The target is a putative polyhydroxyalkanoic acid system protein from Oxalobacteraceae.

Target sequence: MADINIVQEHKLTPKKAREAAEQVAQKLAAEFDLEYEWEGDVLHFERSGVNGSLTLTKHKAEMVIKLGFLFGAFAPVIQAKAAEKMAKIFGATKSA

Starting minibinder sequence: SEEERRSAREALEFFRIMLRNFRGSSASIRRLFKRTMREVYAELKRRGGDEEILEEFREAIREL

Predicted structure:
């Protein structure tokens, strides 16, 4: 179903988690030329060939990315960069 | 097919965007990226892809 699944645990308040998610989205958008927008507690990313989301819960951020035809070969690179950003940004952001 | 041509063009465009943005990445990331592009090219060639598009992929891979 999804080509990439990343789960990052966090202990942030909802507000801080949302700020962290936006920072992740901004970095990924710049690196992969994505557009993003929020829908409730889910942040959606998209461009031709790449569609993903970042869902926030109380204790984790879960990123799911689907890749189009021929884009599947990019999965290891995308996962490596996305996981790095999630770990740094969610891990560096302090609790309220 | 026309769908395969469009997909190949989109993948090439994405590759070029990543090439510009990942120059400062670690050597391991750049190697993975280079390997990835060769895999995409090989798959396109196996499917009998358009020679014009294949040449564009070869040119892009040479810039790595």
């Amino acid at each position: 179903m999804a080509d990439i699944n990343i789960v990052q645990e966090h202990k942030l308040t909802p507000k801080k988690a949302r700020e962290a998610a936006e920072q992740v989205a901004q970095k990924l958008a710049a690196e992969f030329d994505l557009e993003y927008e929020w829908e409730g507690d889910v942040l959606h990313f998209e461009r031709s060939g790449v569609n993903g989301s970042l869902t926030l819960t109380k204790h984790k951020a879960e990123m799911v990315i689907k890749l189009g035809f021929l884009f599947g070969a990019f999965a290891p690179v995308i996962q490596a960069k996305a996981a790095e950003k999630m770990a740094k940004i969610f891990g560096a952001t302090k609790s309220a | 097919s026309e769908e395969e041509r469009r997909s190949a063009r989109e993948a090439l465009e994405f590759f070029r965007i990543m090439l510009r943005n990942f120059r400062g990445s670690s050597a391991s990331i750049r190697r993975l990226f280079k390997r990835t592009m060769r895999e995409v090219y090989a798959e396109l060639k196996r499917r009998g892809g358009d020679e014009e598009i294949l040449e564009e992929f070869r040119e892009a891979i040479r810039e790595l």

Every structure and binding outcome described here comes from computation rather than experimental measurement.

## Mutant 1: E10→S

E10, on the binder's first helix, hydrogen-bonds to target S48 and rests against target F71. True or false: E10→S would outperform the starting design, our first baseline, in binding the target.

Prediction: False, the two would about tie, so E10 stays. Serine keeps both contacts and adds hydrogen bonding to target R47, apparently to little benefit.

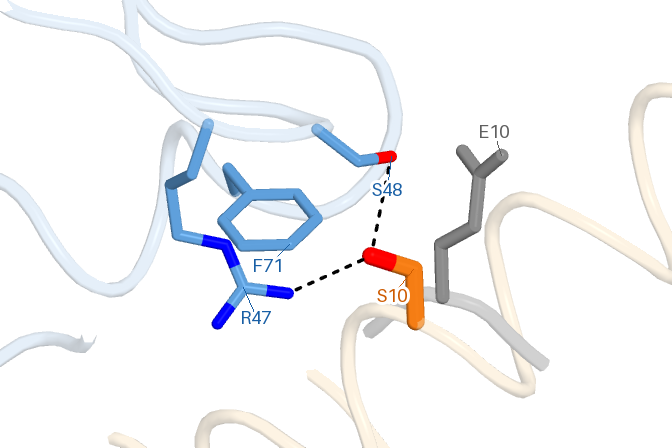
E10→S beside target R47, S48 and F71, with the old side chain gray, the new one orange and target residues blue. In every panel, a dashed line is a polar contact in that particular model; the discussion ignores those that don't recur across predictions.

## Mutant 2: F14→I

Binder F14, on the first helix, nestles among target F32, R47, V50, F71, F74 and I78. Does binding get worse or better with F14→I?

Prediction: Worse, most likely. No reliable bound structure emerges. Isoleucine is hydrophobic too, but it branches close to the backbone and may fit this largely nonpolar pocket poorly.

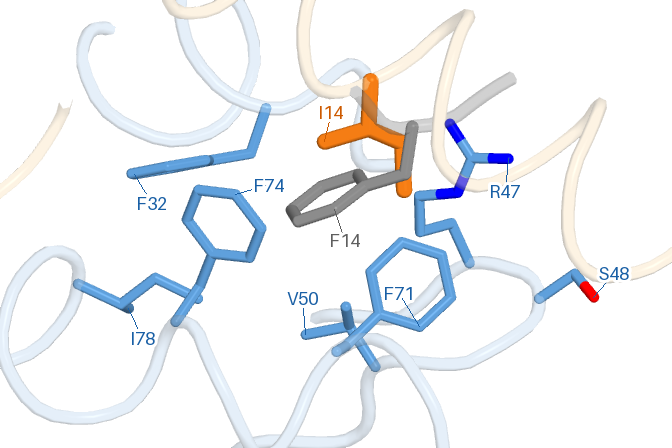
F14→I among target F32, R47, S48, V50, F71, F74 and I78.

## Mutant 3: E43→R

E43, on the binder's second helix, only grazes target L70. Which label suits E43→R: beneficial, detrimental or neutral?

Prediction: Neutral, and E43 stays. Arginine lies more fully against target L70, but neither that contact nor the reversed charge seems to matter much.

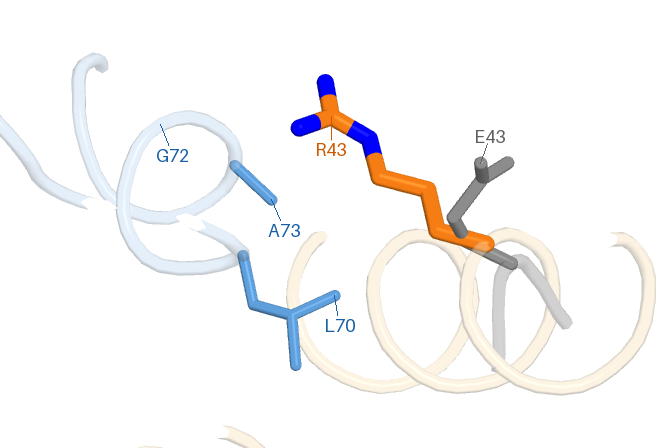
E43→R near target L70, G72 and A73.

## Mutant 4: F14→L

F14→L replaces the binder ring that meets target F32, R47, V50, F71, F74 and I78. Where does this mutant land relative to the baseline?

Prediction: On par, and F14 stays. Leucine loses target V50 and I78 but keeps the others. An aromatic ring thus seems optional, and leucine, branching farther out than isoleucine, may better mimic its shape.

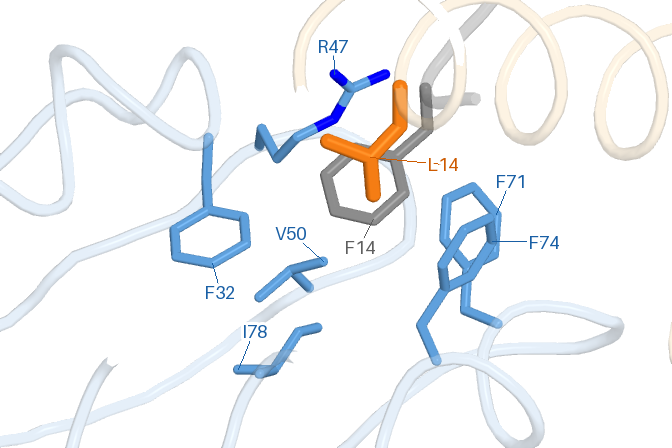
F14→L among target F32, R47, V50, F71, F74 and I78.

## Mutant 5: T36→A

Binder T36, on the second helix, touches target A73 and F74 and hydrogen-bonds to the A73 backbone. Does T36→A strengthen, weaken or preserve binding?

Prediction: It strengthens binding, by this estimate, and joins the baseline. Alanine gives up the hydrogen bond but still touches both residues. Binder F33 now reaches target F74, and binder V40 reaches target L70 and F74, while binder L32 loses target V77. A smaller, helix-favoring side chain probably lets its neighbors settle onto this nonpolar surface.

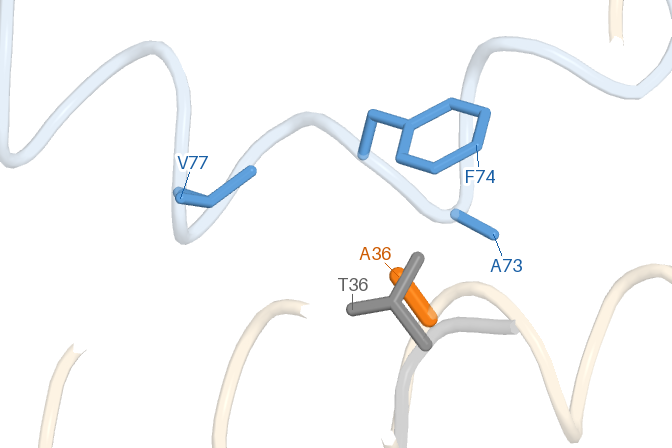
T36→A beside target A73, F74 and V77.

## Mutant 6: R30→L, M37→G and L44→I

On the binder's second helix, R30 has no consistent target contact, M37 touches target F74, and L44 touches target L70. How do R30→L, M37→G and L44→I together affect recognition of the target?

Prediction: Recognition improves, and all three substitutions are carried forward. Binder L30 and G37 make no lasting contact, while I44 keeps target L70. Binder I29 gains target A80 and K81, and binder L32 regains target V77. Binder F33, A36 and V40 lose target F74, A73 and L70, respectively. The helix may sit differently, but no single substitution can take the credit.

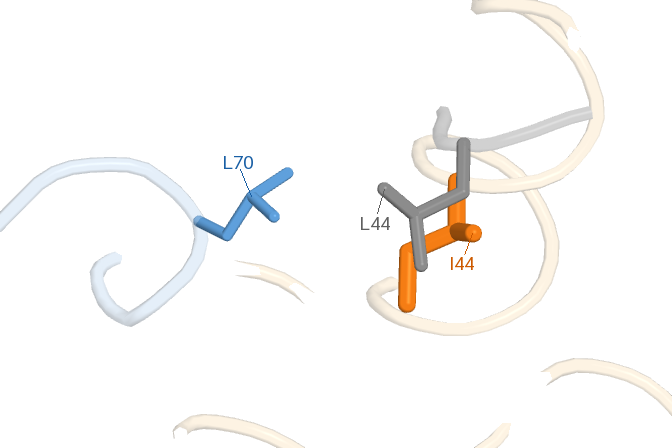
L44→I beside target L70.

## Mutant 7: E39→F

Binder E39, on the second helix, just brushes target A73. True or false: E39→F would outperform the baseline in binding the target.

Prediction: False, the two would about tie, so E39 stays. Phenylalanine also only brushes target A73, while binder E4 loses target F69 and binder I29 loses target A80. The ring probably finds little surface to cover here.

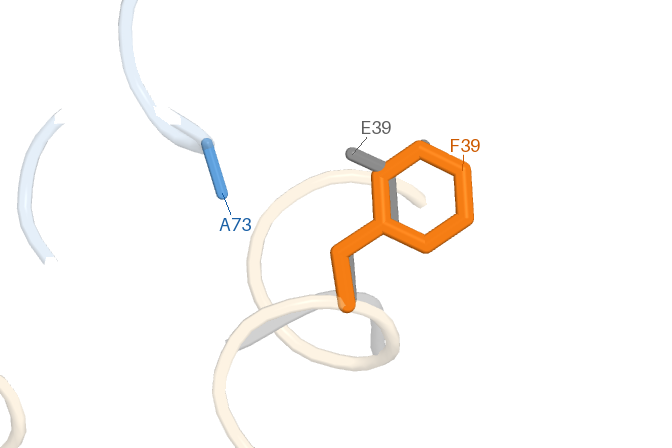
E39→F near target A73.

## Mutant 8: E10→K

E10→K reverses the charge of the binder residue that hydrogen-bonds to target S48 and touches target F71. Does binding get worse or better?

Prediction: Most likely neither, and the baseline stands. Lysine keeps target F71 without the hydrogen bond, suggesting that both the bond and the negative charge are dispensable.

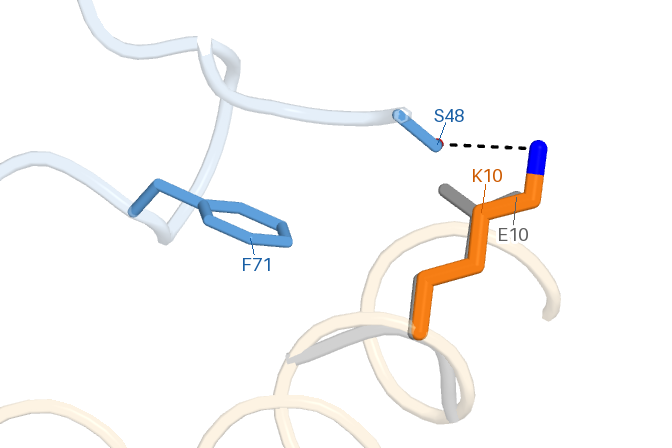
E10→K beside target S48 and F71.

## Mutant 9: F14→Q

Binder F14 occupies the pocket formed by target F32, R47, V50, F71, F74 and I78. Is F14→Q beneficial, detrimental or neutral?

Prediction: Detrimental, by a wide margin. Glutamine hydrogen-bonds to the backbone of target F32, but its packing shrinks to target F71 and F74. Binder I29 loses target A80 and K81, although binder F22 gains target V77. Burying a polar amide in this oily pocket probably costs more than the bond repays.

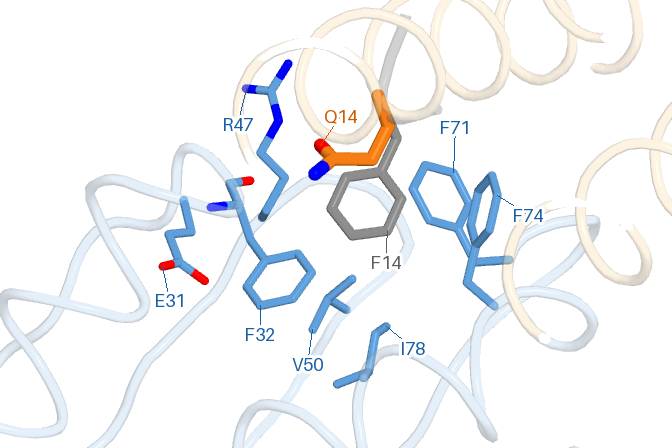
F14→Q among target E31, F32, R47, V50, F71, F74 and I78.

## Mutant 10: E10→L

E10→L puts a nonpolar side chain where the binder's glutamate bonds to target S48 and leans on target F71. Where does this mutant land relative to the baseline?

Prediction: On par, so E10 remains. Leucine touches both residues without hydrogen bonding. With serine and lysine also tolerated, this position seems largely indifferent to side-chain chemistry.

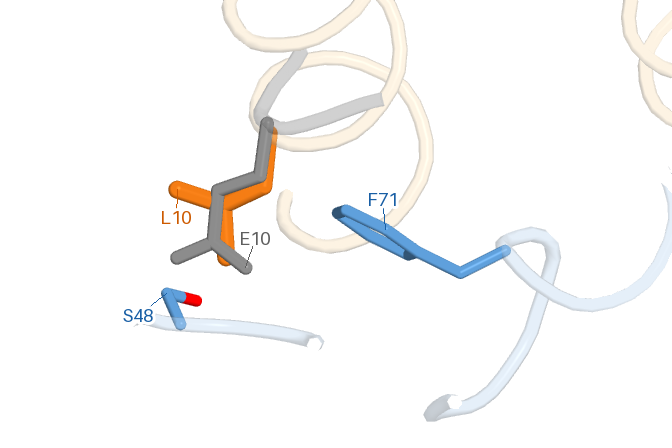
E10→L beside target S48 and F71.

## Mutant 11: N21→K, A36→W and E39→L

Binder N21, on the first helix, touches target E31 and hydrogen-bonds to its backbone. Binder A36 meets target F74, and binder E39 skims target A73. Do N21→K, A36→W and E39→L together strengthen, weaken or preserve binding?

Prediction: They weaken it greatly, by this estimate. The binder cannot be placed on the target with confidence. Tryptophan may be too bulky where alanine helps, and lysine may forfeit the backbone bond, but the effects cannot be separated.

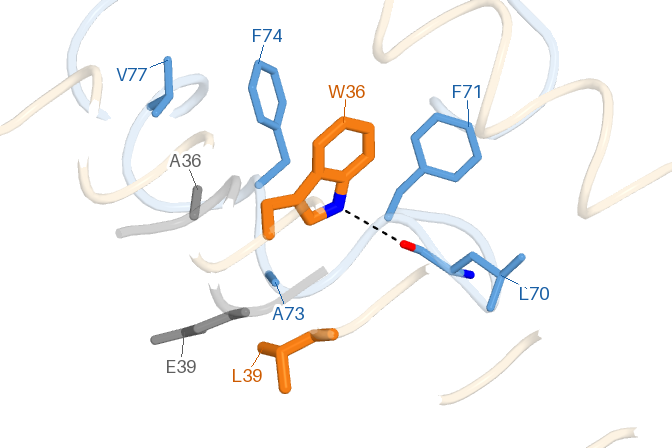
A36→W and E39→L near target L70, F71, A73, F74 and V77.

## Mutant 12: I44→G

Binder I44 rests against target L70. How does I44→G affect recognition of the target?

Prediction: Recognition suffers. Glycine makes no stable target contact, and binder I29 loses target A80. Removing the side chain probably uncovers target L70, and glycine's flexibility may also loosen the second helix.

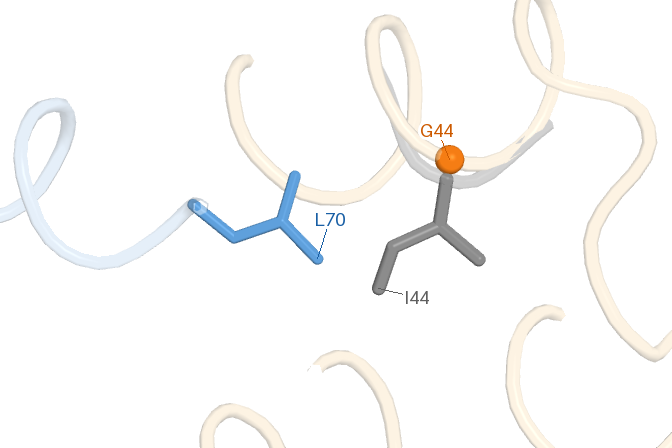
I44→G beside target L70.

## Mutant 13: M18→Q

Binder M18, on the first helix, lies against target F32 and F74. True or false: M18→Q would outperform the baseline in binding the target.

Prediction: False, it would underperform. Glutamine keeps target F32 and hydrogen-bonds to the backbone of target E31, but loses target F74. Binder F22 gains target V77. As at position 14, a new hydrogen bond seems a poor trade for nonpolar contact with aromatic rings.

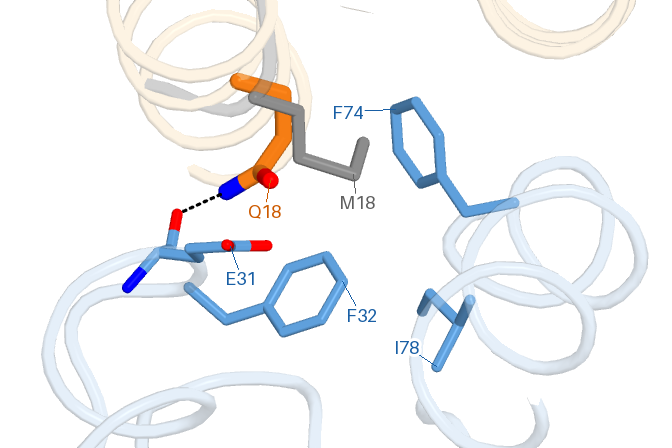
M18→Q among target E31, F32, F74 and I78.

## Mutant 14: L19→R

Binder L19, on the first helix, has no sustained contact with the target. Does binding get worse or better with L19→R?

Prediction: Better, most likely, and R19 enters the baseline. Arginine makes no sustained contact either, so the contacts do not explain the gain.

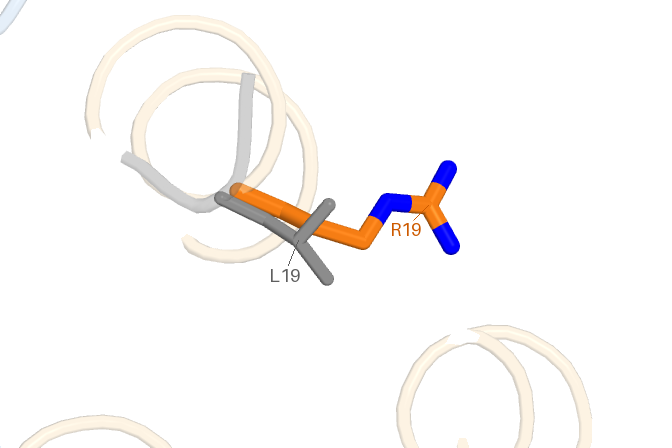
L19→R, with no target residue close enough to be drawn.

## Mutant 15: V40→I

Binder V40, on the second helix, sits against target F74. Which label suits V40→I: beneficial, detrimental or neutral?

Prediction: Detrimental. Isoleucine keeps target F74 and adds target A73, so the contacts alone do not account for the decline. Its extra bulk may crowd a closely fitting surface.

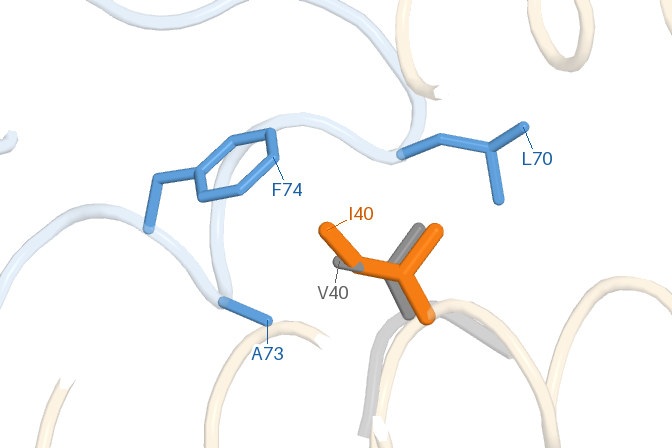
V40→I beside target L70, A73 and F74.

## Mutant 16: S7→A

Binder S7, early in the first helix, touches target F69. Where does the S7→A mutant land relative to the baseline?

Prediction: On par, and S7 stays. Alanine makes the same contact, suggesting that the serine hydroxyl adds little.

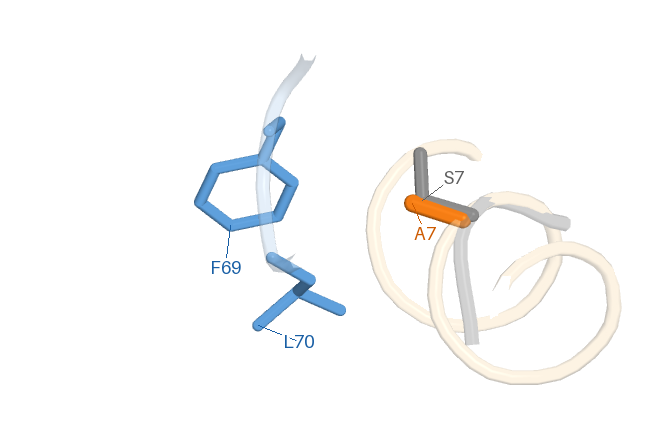
S7→A near target F69 and L70.

## Mutant 17: F33→L

Binder F33, on the second helix, now makes only glancing contact with target V77. Does F33→L strengthen, weaken or preserve binding?

Prediction: It strengthens binding, by this estimate, and is carried forward. Leucine settles against target V77, and binder I17 gains target F32. The smaller side chain may fit better than the rigid ring, letting both helices engage the target.

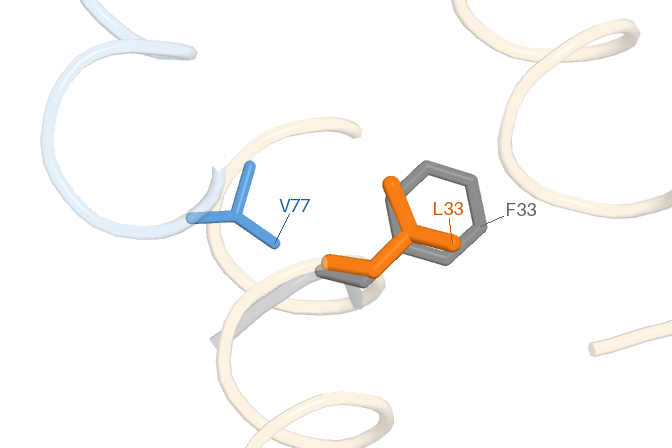
F33→L beside target V77.

## Mutant 18: S7→A

In the baseline that now carries L33, binder S7 still touches target F69. How does S7→A affect recognition in this setting?

Prediction: Recognition looks essentially the same, and S7 is retained. Alanine again keeps target F69, so either small side chain appears to serve.

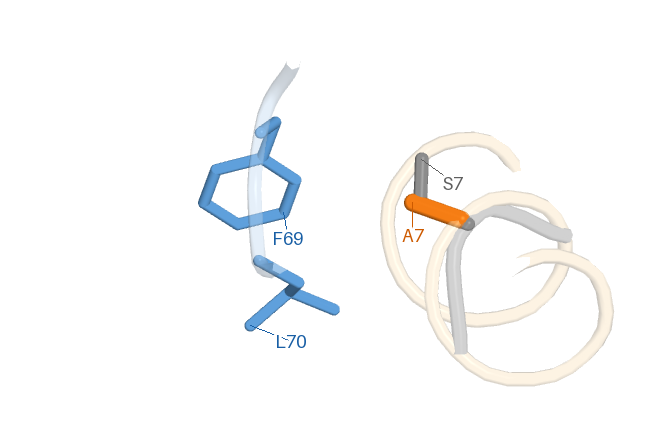
S7→A beside target F69 and L70.

## Mutant 19: L33→I

Binder L33 lies against target V77. True or false: L33→I would outperform the baseline in binding the target.

Prediction: False, it would underperform. Isoleucine keeps target V77, which binder M18 now also reaches. However, S25 in the binder's loop loses its hydrogen bond to target K81, and binder I29 loses target A80. Branching next to the backbone may shift the loop and the start of the second helix.

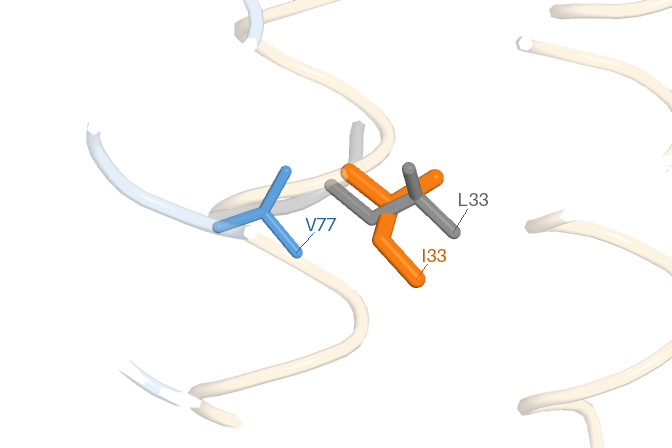
L33→I beside target V77.

## What this target wants from a binder

The best design is mutant 17, which carries L19→R, R30→L, F33→L, T36→A, M37→G and L44→I. It is predicted to bind far better than the starting design, and its interface is modelled with confidence.

Final sequence: SEEERRSAREALEFFRIMRRNFRGSSASILRLLKRAGREVYAEIKRRGGDEEILEEFREAIREL

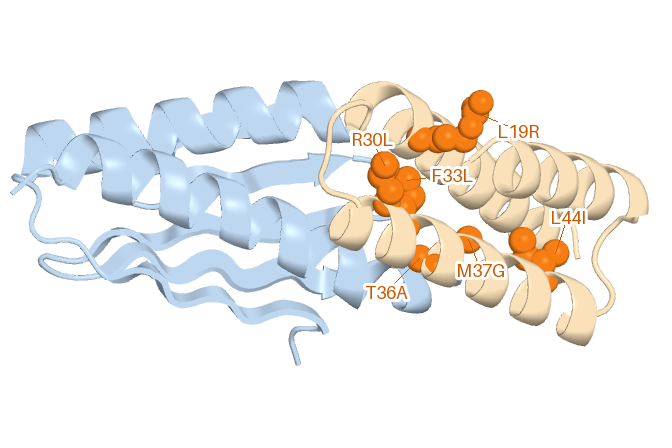
The final complex, with the target pale blue, the binder pale orange and side chains that differ from the start as orange spheres.

The predictions favor covering the target's nonpolar surface around F32, L70, F71, F74 and V77 with closely fitting side chains. On the binder's first helix, that means phenylalanine or leucine at 14 and methionine at 18. Binder F15, I17 and F22 extend the packing, while N21 and the loop's S25 supply hydrogen bonds, though none of these is varied alone.

On the binder's second helix, the predictions favor leucine at 33, a small alanine at 36, valine at 40 and a nonpolar side chain such as isoleucine at 44. Arginine at binder position 19 is also favored, for reasons the contacts leave open. Binder positions 7, 10, 39 and 43 tolerate the single substitutions tried, without clear gain.

The predictions argue against glutamine at binder positions 14 and 18 despite its hydrogen bonds, isoleucine at 14, 33 and 40, glycine at 44 and, less certainly, a bulky residue at 36. Overall, they favor nonpolar side chains of suitable size and shape over added bulk or extra hydrogen bonds.